The target was a HicB-like antitoxin domain-containing protein from Acinetobacter, or possibly one domain of it. Its binding site combined an exposed strand edge with a hydrophobic patch beside a helix bearing two glutamates.

Target sequence: MLLPIAINFSGGLPYSVLFPSLPGCNSMGDSIENAIENAIEAATVHIEILLEDNEPVLLDVPNIQDLMTLNEYKECVWALIDISLPKS

Starting minibinder, 93 residues: SRAERARETRRLIERLLASRDEEEQEEIVEQLLAGHSEEEQRAFARLLRRALREPDGEYGRIILETYLAAVPSGNTIQIIDEDGNVIITSKPN

The binder's fourth helix initially lay against target I7, F9, Y15, I32 and V77, while its strand paired with the backbone of target W78 and L80. From its first helix, R2 and R5 formed salt bridges with target E37 and E33, respectively. All structures and binding effects described here were predicted by computation, and none was measured. Each design was made from the best one so far, called the baseline, and compared with it.

The first design combined Q78W and D81Y. Binder Q78 had paired with the backbone of target L80, and D81 had grazed target M68. The design ranked far lower. No reliable pose emerged, so neither aromatic replacement could be singled out.

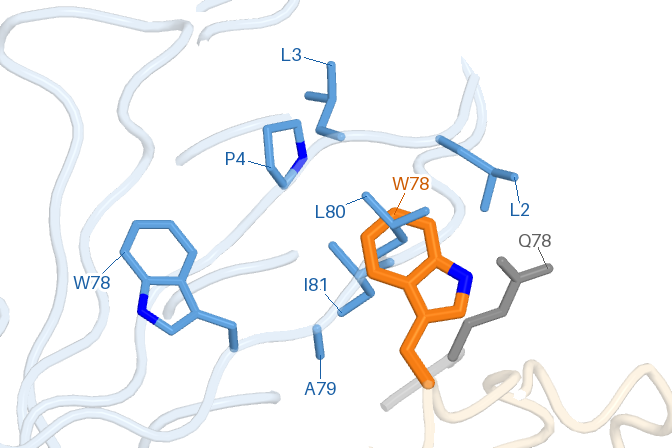
Q78W, overlaid on the earlier pose near target L2, W78 and L80, with the old side chain gray, the new one orange and target residues blue. The close-ups each come from a single predicted structure, whose polar contacts are dashed; the text goes by what most predictions agree on, which may be fewer bonds.

T66I and D83N came next. In the fourth helix, T66 had rested on target I7, while loop residue D83 had brushed target Q65. This design scored above the baseline, and both replacements were kept. I66 reached target I7, I32, I36 and V77, although binder I62 left target Y15. N83 remained peripheral, so the gain probably came from putting a larger, nonpolar side chain into a hydrophobic hollow.

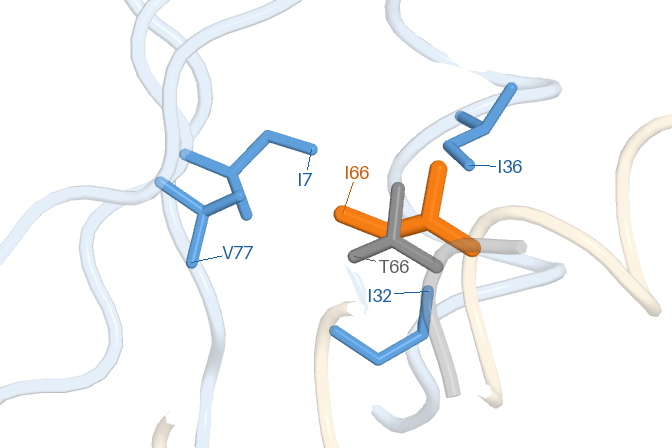
T66I among target I7, I32, I36 and V77.

Q78Y and I80W altered the strand, where Q78 had paired with target L80 and binder I80 had lain against target W78, A79 and L80. The calculation strongly disfavored the pair and gave no dependable pose. Two bulky rings on one face of the strand may have hindered pairing.

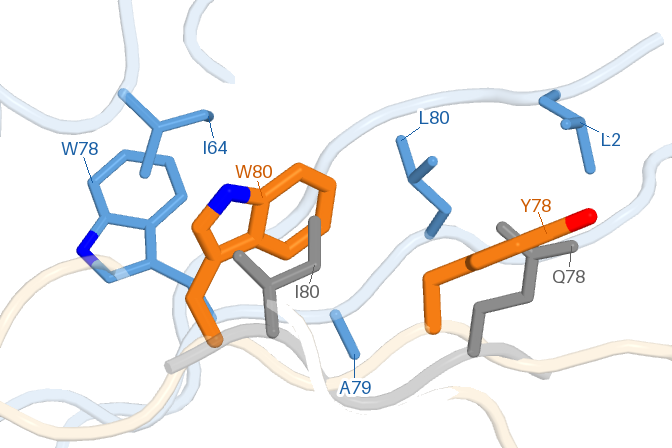
Q78Y and I80W near target L2, I64, W78 and L80.

The next design carried R2K and S73L. R2 had formed a salt bridge with target E37, whereas S73 had no lasting partner. It ranked higher and became the baseline. K2 made no stable contact in this model, but L73 settled against target E33, I36 and E37. Leucine can cover both an isoleucine and the carbon stems of glutamates, which was the likelier source of the gain.

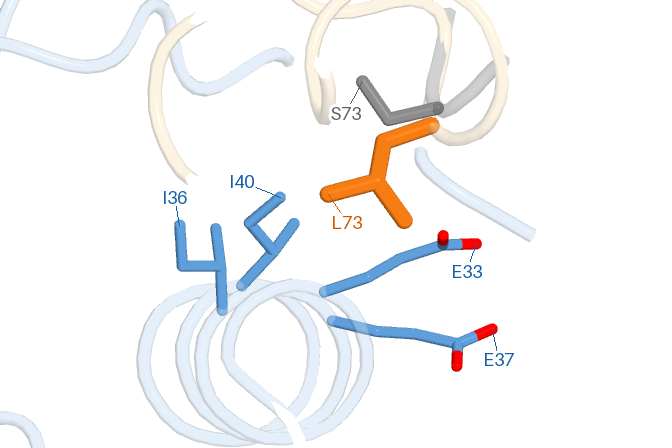
S73L beside target E33, I36, E37 and I40.

A69L and L73N changed the same region. A69 had lightly touched target E33 and I36, both also contacted by binder L73. The result scored below the baseline. L69 met target E33, but N73 had no stable partner, and binder I66 lost target I7 and V77. New contacts elsewhere apparently did not make up for the lost hydrophobic packing.

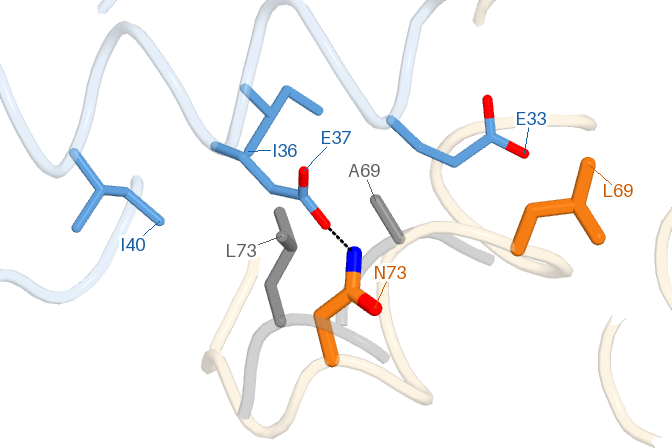
A69L and L73N facing target E33, I36 and E37.

N75T and I77V lay at the entrance to the strand. N75 had touched target I40 and hydrogen-bonded to the backbone of target D82, while binder I77 had rested on target I81. The calculation favored this design, and both replacements were carried forward. T75 kept only target I40, binder V77 made glancing contacts, and N83 gained a hydrogen bond to target Q65. These changes did not clearly explain the gain. In this new baseline, binder K2 formed a salt bridge with target E37, and R10 and R61 hydrogen-bonded to target Y15.

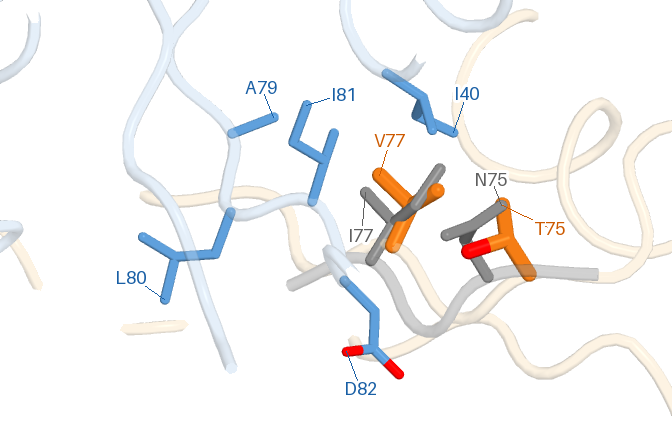
N75T and I77V near target I40, I81 and D82.

P72R and L73T replaced a proline that had leaned on target E33 and the leucine spanning target E33, I36 and E37. The design scored far below the baseline. R72 formed a salt bridge with target E33, but T73 only grazed target E37, and binder K2, R5 and R10 lost their polar contacts. The new charge pair seemed a poor exchange for those and the leucine's packing.

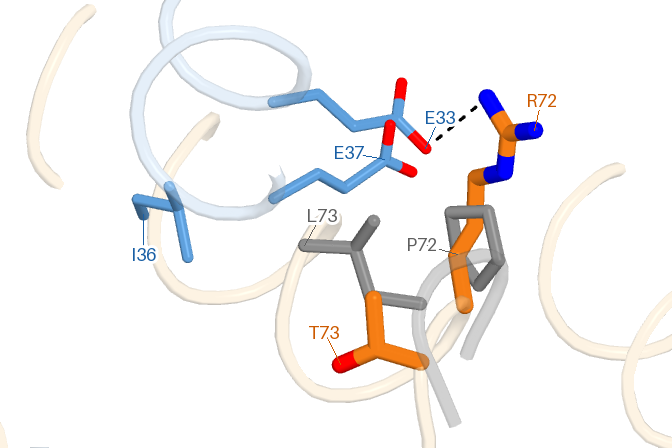
P72R and L73T opposite target E33, I36 and E37.

I62V and I79V each removed one carbon. I62 had sat against target F9, I32 and V77, and I79 had skimmed target W78 and A79. This pair ranked lower. V62 retained its partners and V79 stayed marginal, but binder I66 lost target I7. The shorter side chain at 62 may have filled the patch less snugly, though its effect was not isolated.

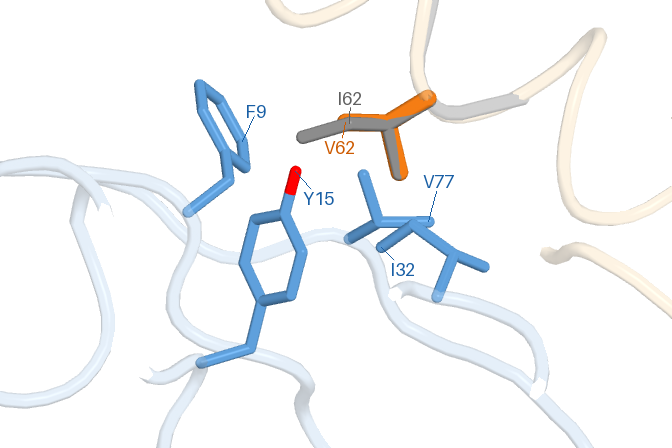
I62V with target F9, Y15, I32 and V77.

I62V was then paired with P72H, changing residues that had touched the hydrophobic patch and target E33, respectively. The combination was strongly disfavored. V62 again kept its partners, and H72 hydrogen-bonded to target E33, yet binder K2, R5 and R10 lost their contacts. The same losses had accompanied P72R, suggesting that proline helped position the binder against the target.

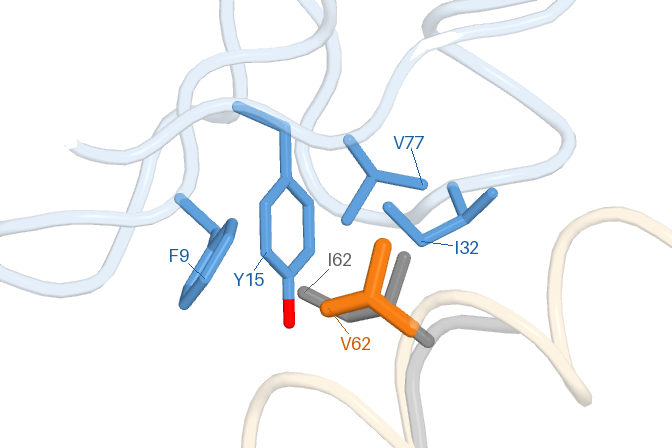
I62V, from the design with P72H, near target F9, I32 and V77.

Another design joined I63M to Q78E. I63 had only brushed target V77, and Q78 had paired with target L80. It scored below the baseline. M63 remained marginal, while E78 preserved the pairing and also reached target L2. Binder T75 gained a hydrogen bond to target D82, and N83 lost its bond to target Q65. The contacts offered no clear cause.

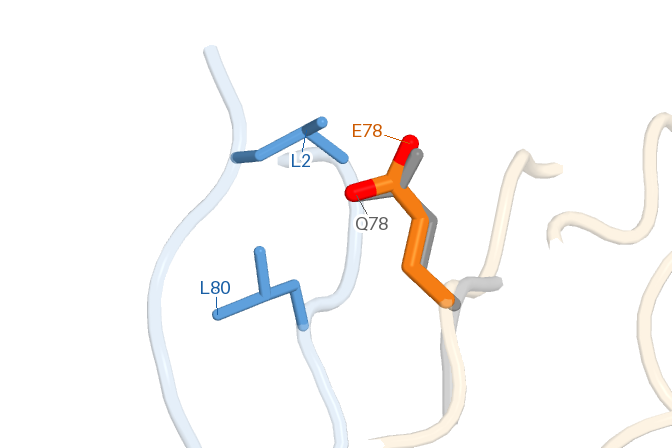
Q78E beside target L2 and L80.

Q78E, at the same pairing with target L80, was also combined with A43E, whose third-helix alanine had no regular target contact. This design ranked about level with the baseline, which was retained. E43 found no partner and E78 kept the pairing, although binder R10 and N83 lost hydrogen bonds. Glutamate thus seemed tolerable at 78, pointing tentatively to I63M in the preceding result.

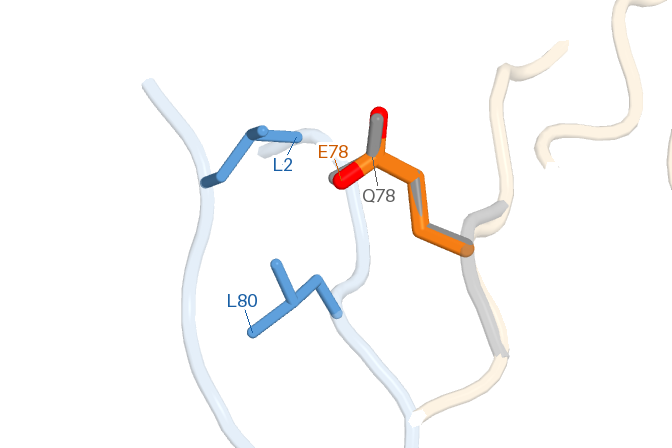
Q78E, from the design with A43E, near target L2 and L80.

K2N and I62N introduced asparagines where K2 had bridged to target E37 and I62 had covered target F9, I32 and V77. The design ranked far lower. N2 merely skimmed target S31 and E33, N62 kept only target F9, and both hydrogen bonds to target Y15 disappeared. Losing a charge pair and placing an amide on a nonpolar surface probably both contributed.

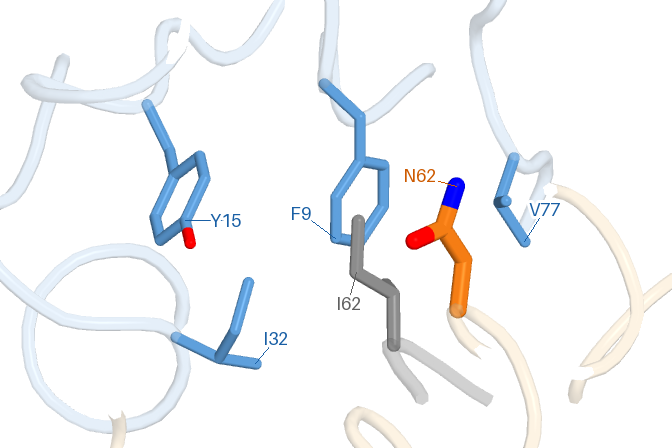
I62N among target F9, Y15, I32 and V77.

D56S and R61I followed. Loop residue D56 had grazed target F9, and R61 had hydrogen-bonded to target Y15. The calculation showed no real preference, so the baseline stayed. S56 still grazed target F9 and I61 had no lasting contact, but target Y15 gained a hydrogen bond from binder E58 and packing from I62. These neighbors may have compensated for the arginine.

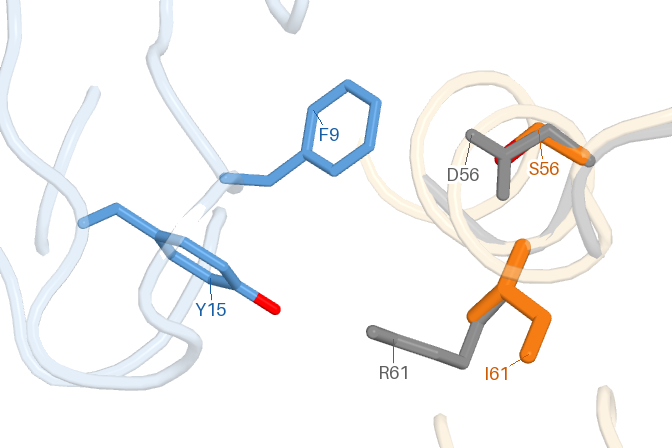
D56S and R61I near target F9 and Y15.

E65W and V77W placed tryptophans where E65 had rested on target I32 and binder V77 had lightly met target A79, L80 and I81. This design scored far below the baseline. W65 touched target V77 instead, and W77 lay on target A79 and I81, while binder R5, R10 and E58 lost contacts. The large rings may have displaced the helices.

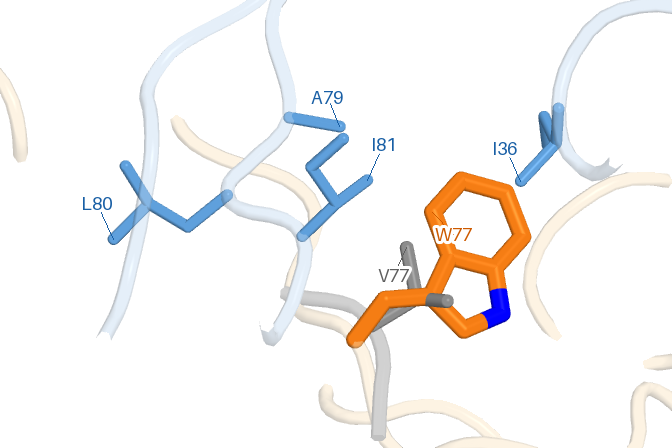
V77W beside target I36, A79, L80 and I81.

Y59I and I66W both faced the hydrophobic patch, where Y59 had touched target F9 and V77, and I66 had contacted target I7, I32, I36 and V77. The calculation heavily disfavored them. W66 extended to target I5 and A79, but both new residues lost target V77, and binder R5 and P72 lost target E33. Tryptophan was plausibly too large for a hollow that suited isoleucine.

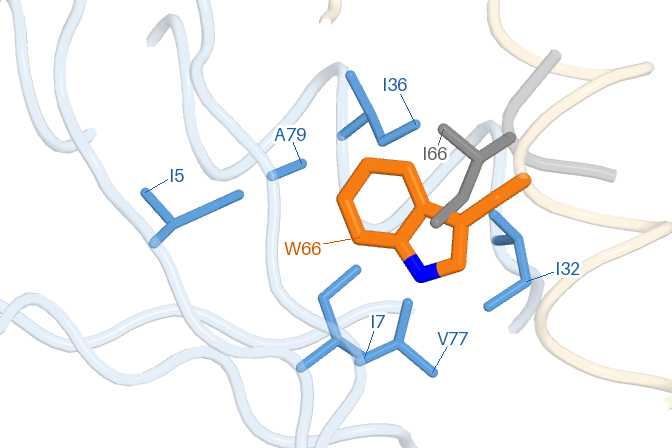
I66W among target I5, I7, I32, I36, V77 and A79.

E65Y and T75R changed residues lying against target I32 and I40, respectively. The design ranked far below the baseline. Both new side chains kept those partners, yet binder R5 lost target E33, and R10 and R61 lost target Y15. Added bulk at either position may have shifted the binder away from these polar partners.

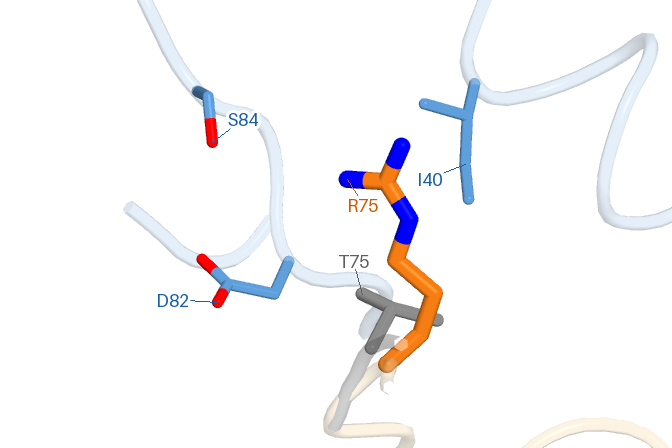
T75R near target I40, D82 and S84.

R5E and A69R both concerned target E33, which R5 had held in a salt bridge and A69 had touched. The pair scored far lower. R69 took over the bridge, E5 had no stable contact, and binder I66 lost target I7 and I36. Glutamate was probably repelled by the acidic helix, while arginine may have crowded the adjacent packing.

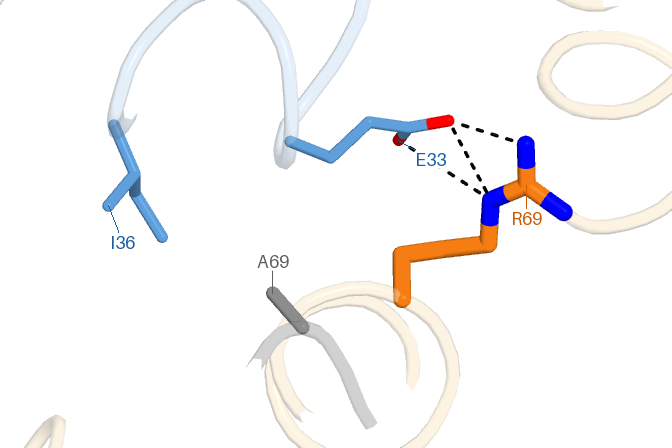
A69R facing target E33 and I36.

R10W and I63F replaced a hydrogen-bond donor to target Y15 and a residue just touching target V77. The calculation strongly disfavored this design. F63 made fuller contact with target V77, but W10 found no partner, and binder K2, R5 and R61 lost their polar contacts. The extra packing apparently could not offset those losses.

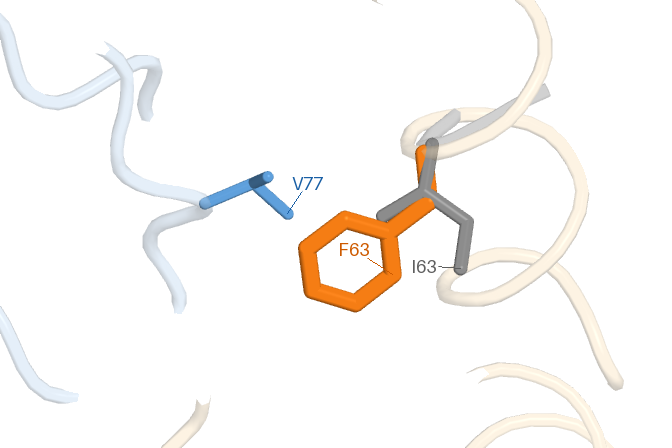
I63F beside target V77.

The best design overall carried R2K, T66I, S73L, N75T, I77V and D83N. It ranked far higher than the start, and its interface was predicted with confidence.

Final sequence: SKAERARETRRLIERLLASRDEEEQEEIVEQLLAGHSEEEQRAFARLLRRALREPDGEYGRIILEIYLAAVPLGTTVQIIDENGNVIITSKPN

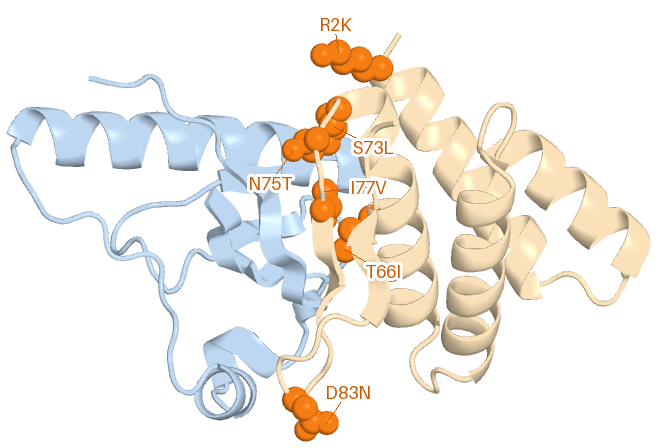
The whole final complex, with the target pale blue, the binder pale orange and side chains that differ from the start as orange spheres.

Against this target, the predictions favored medium-sized aliphatic side chains along the binder's fourth helix: I62 over target F9, I32 and V77, I66 among target I7, I32, I36 and V77, and L73 across target E33, I36 and E37. Around these, the best design kept aromatic Y59, small A69, rigid P72 and compact T75 and V77. Its T76, Q78 and I80 paired with the backbone of target D82, L80 and W78. Basic residues at binder positions 2 and 5 complemented target E37 and E33, whereas the hydrogen-bond partner of target Y15 appeared exchangeable.

The predictions disfavored designs with smaller or polar residues at binder positions 62 and 73, larger ones at 69, or a replaced P72. Every design that added an aromatic ring at the interface ranked far lower, although replacements always came in pairs and individual blame remained uncertain. New contacts were generally not favored when they came at the cost of the central packing or the salt bridge from binder R5 to target E33.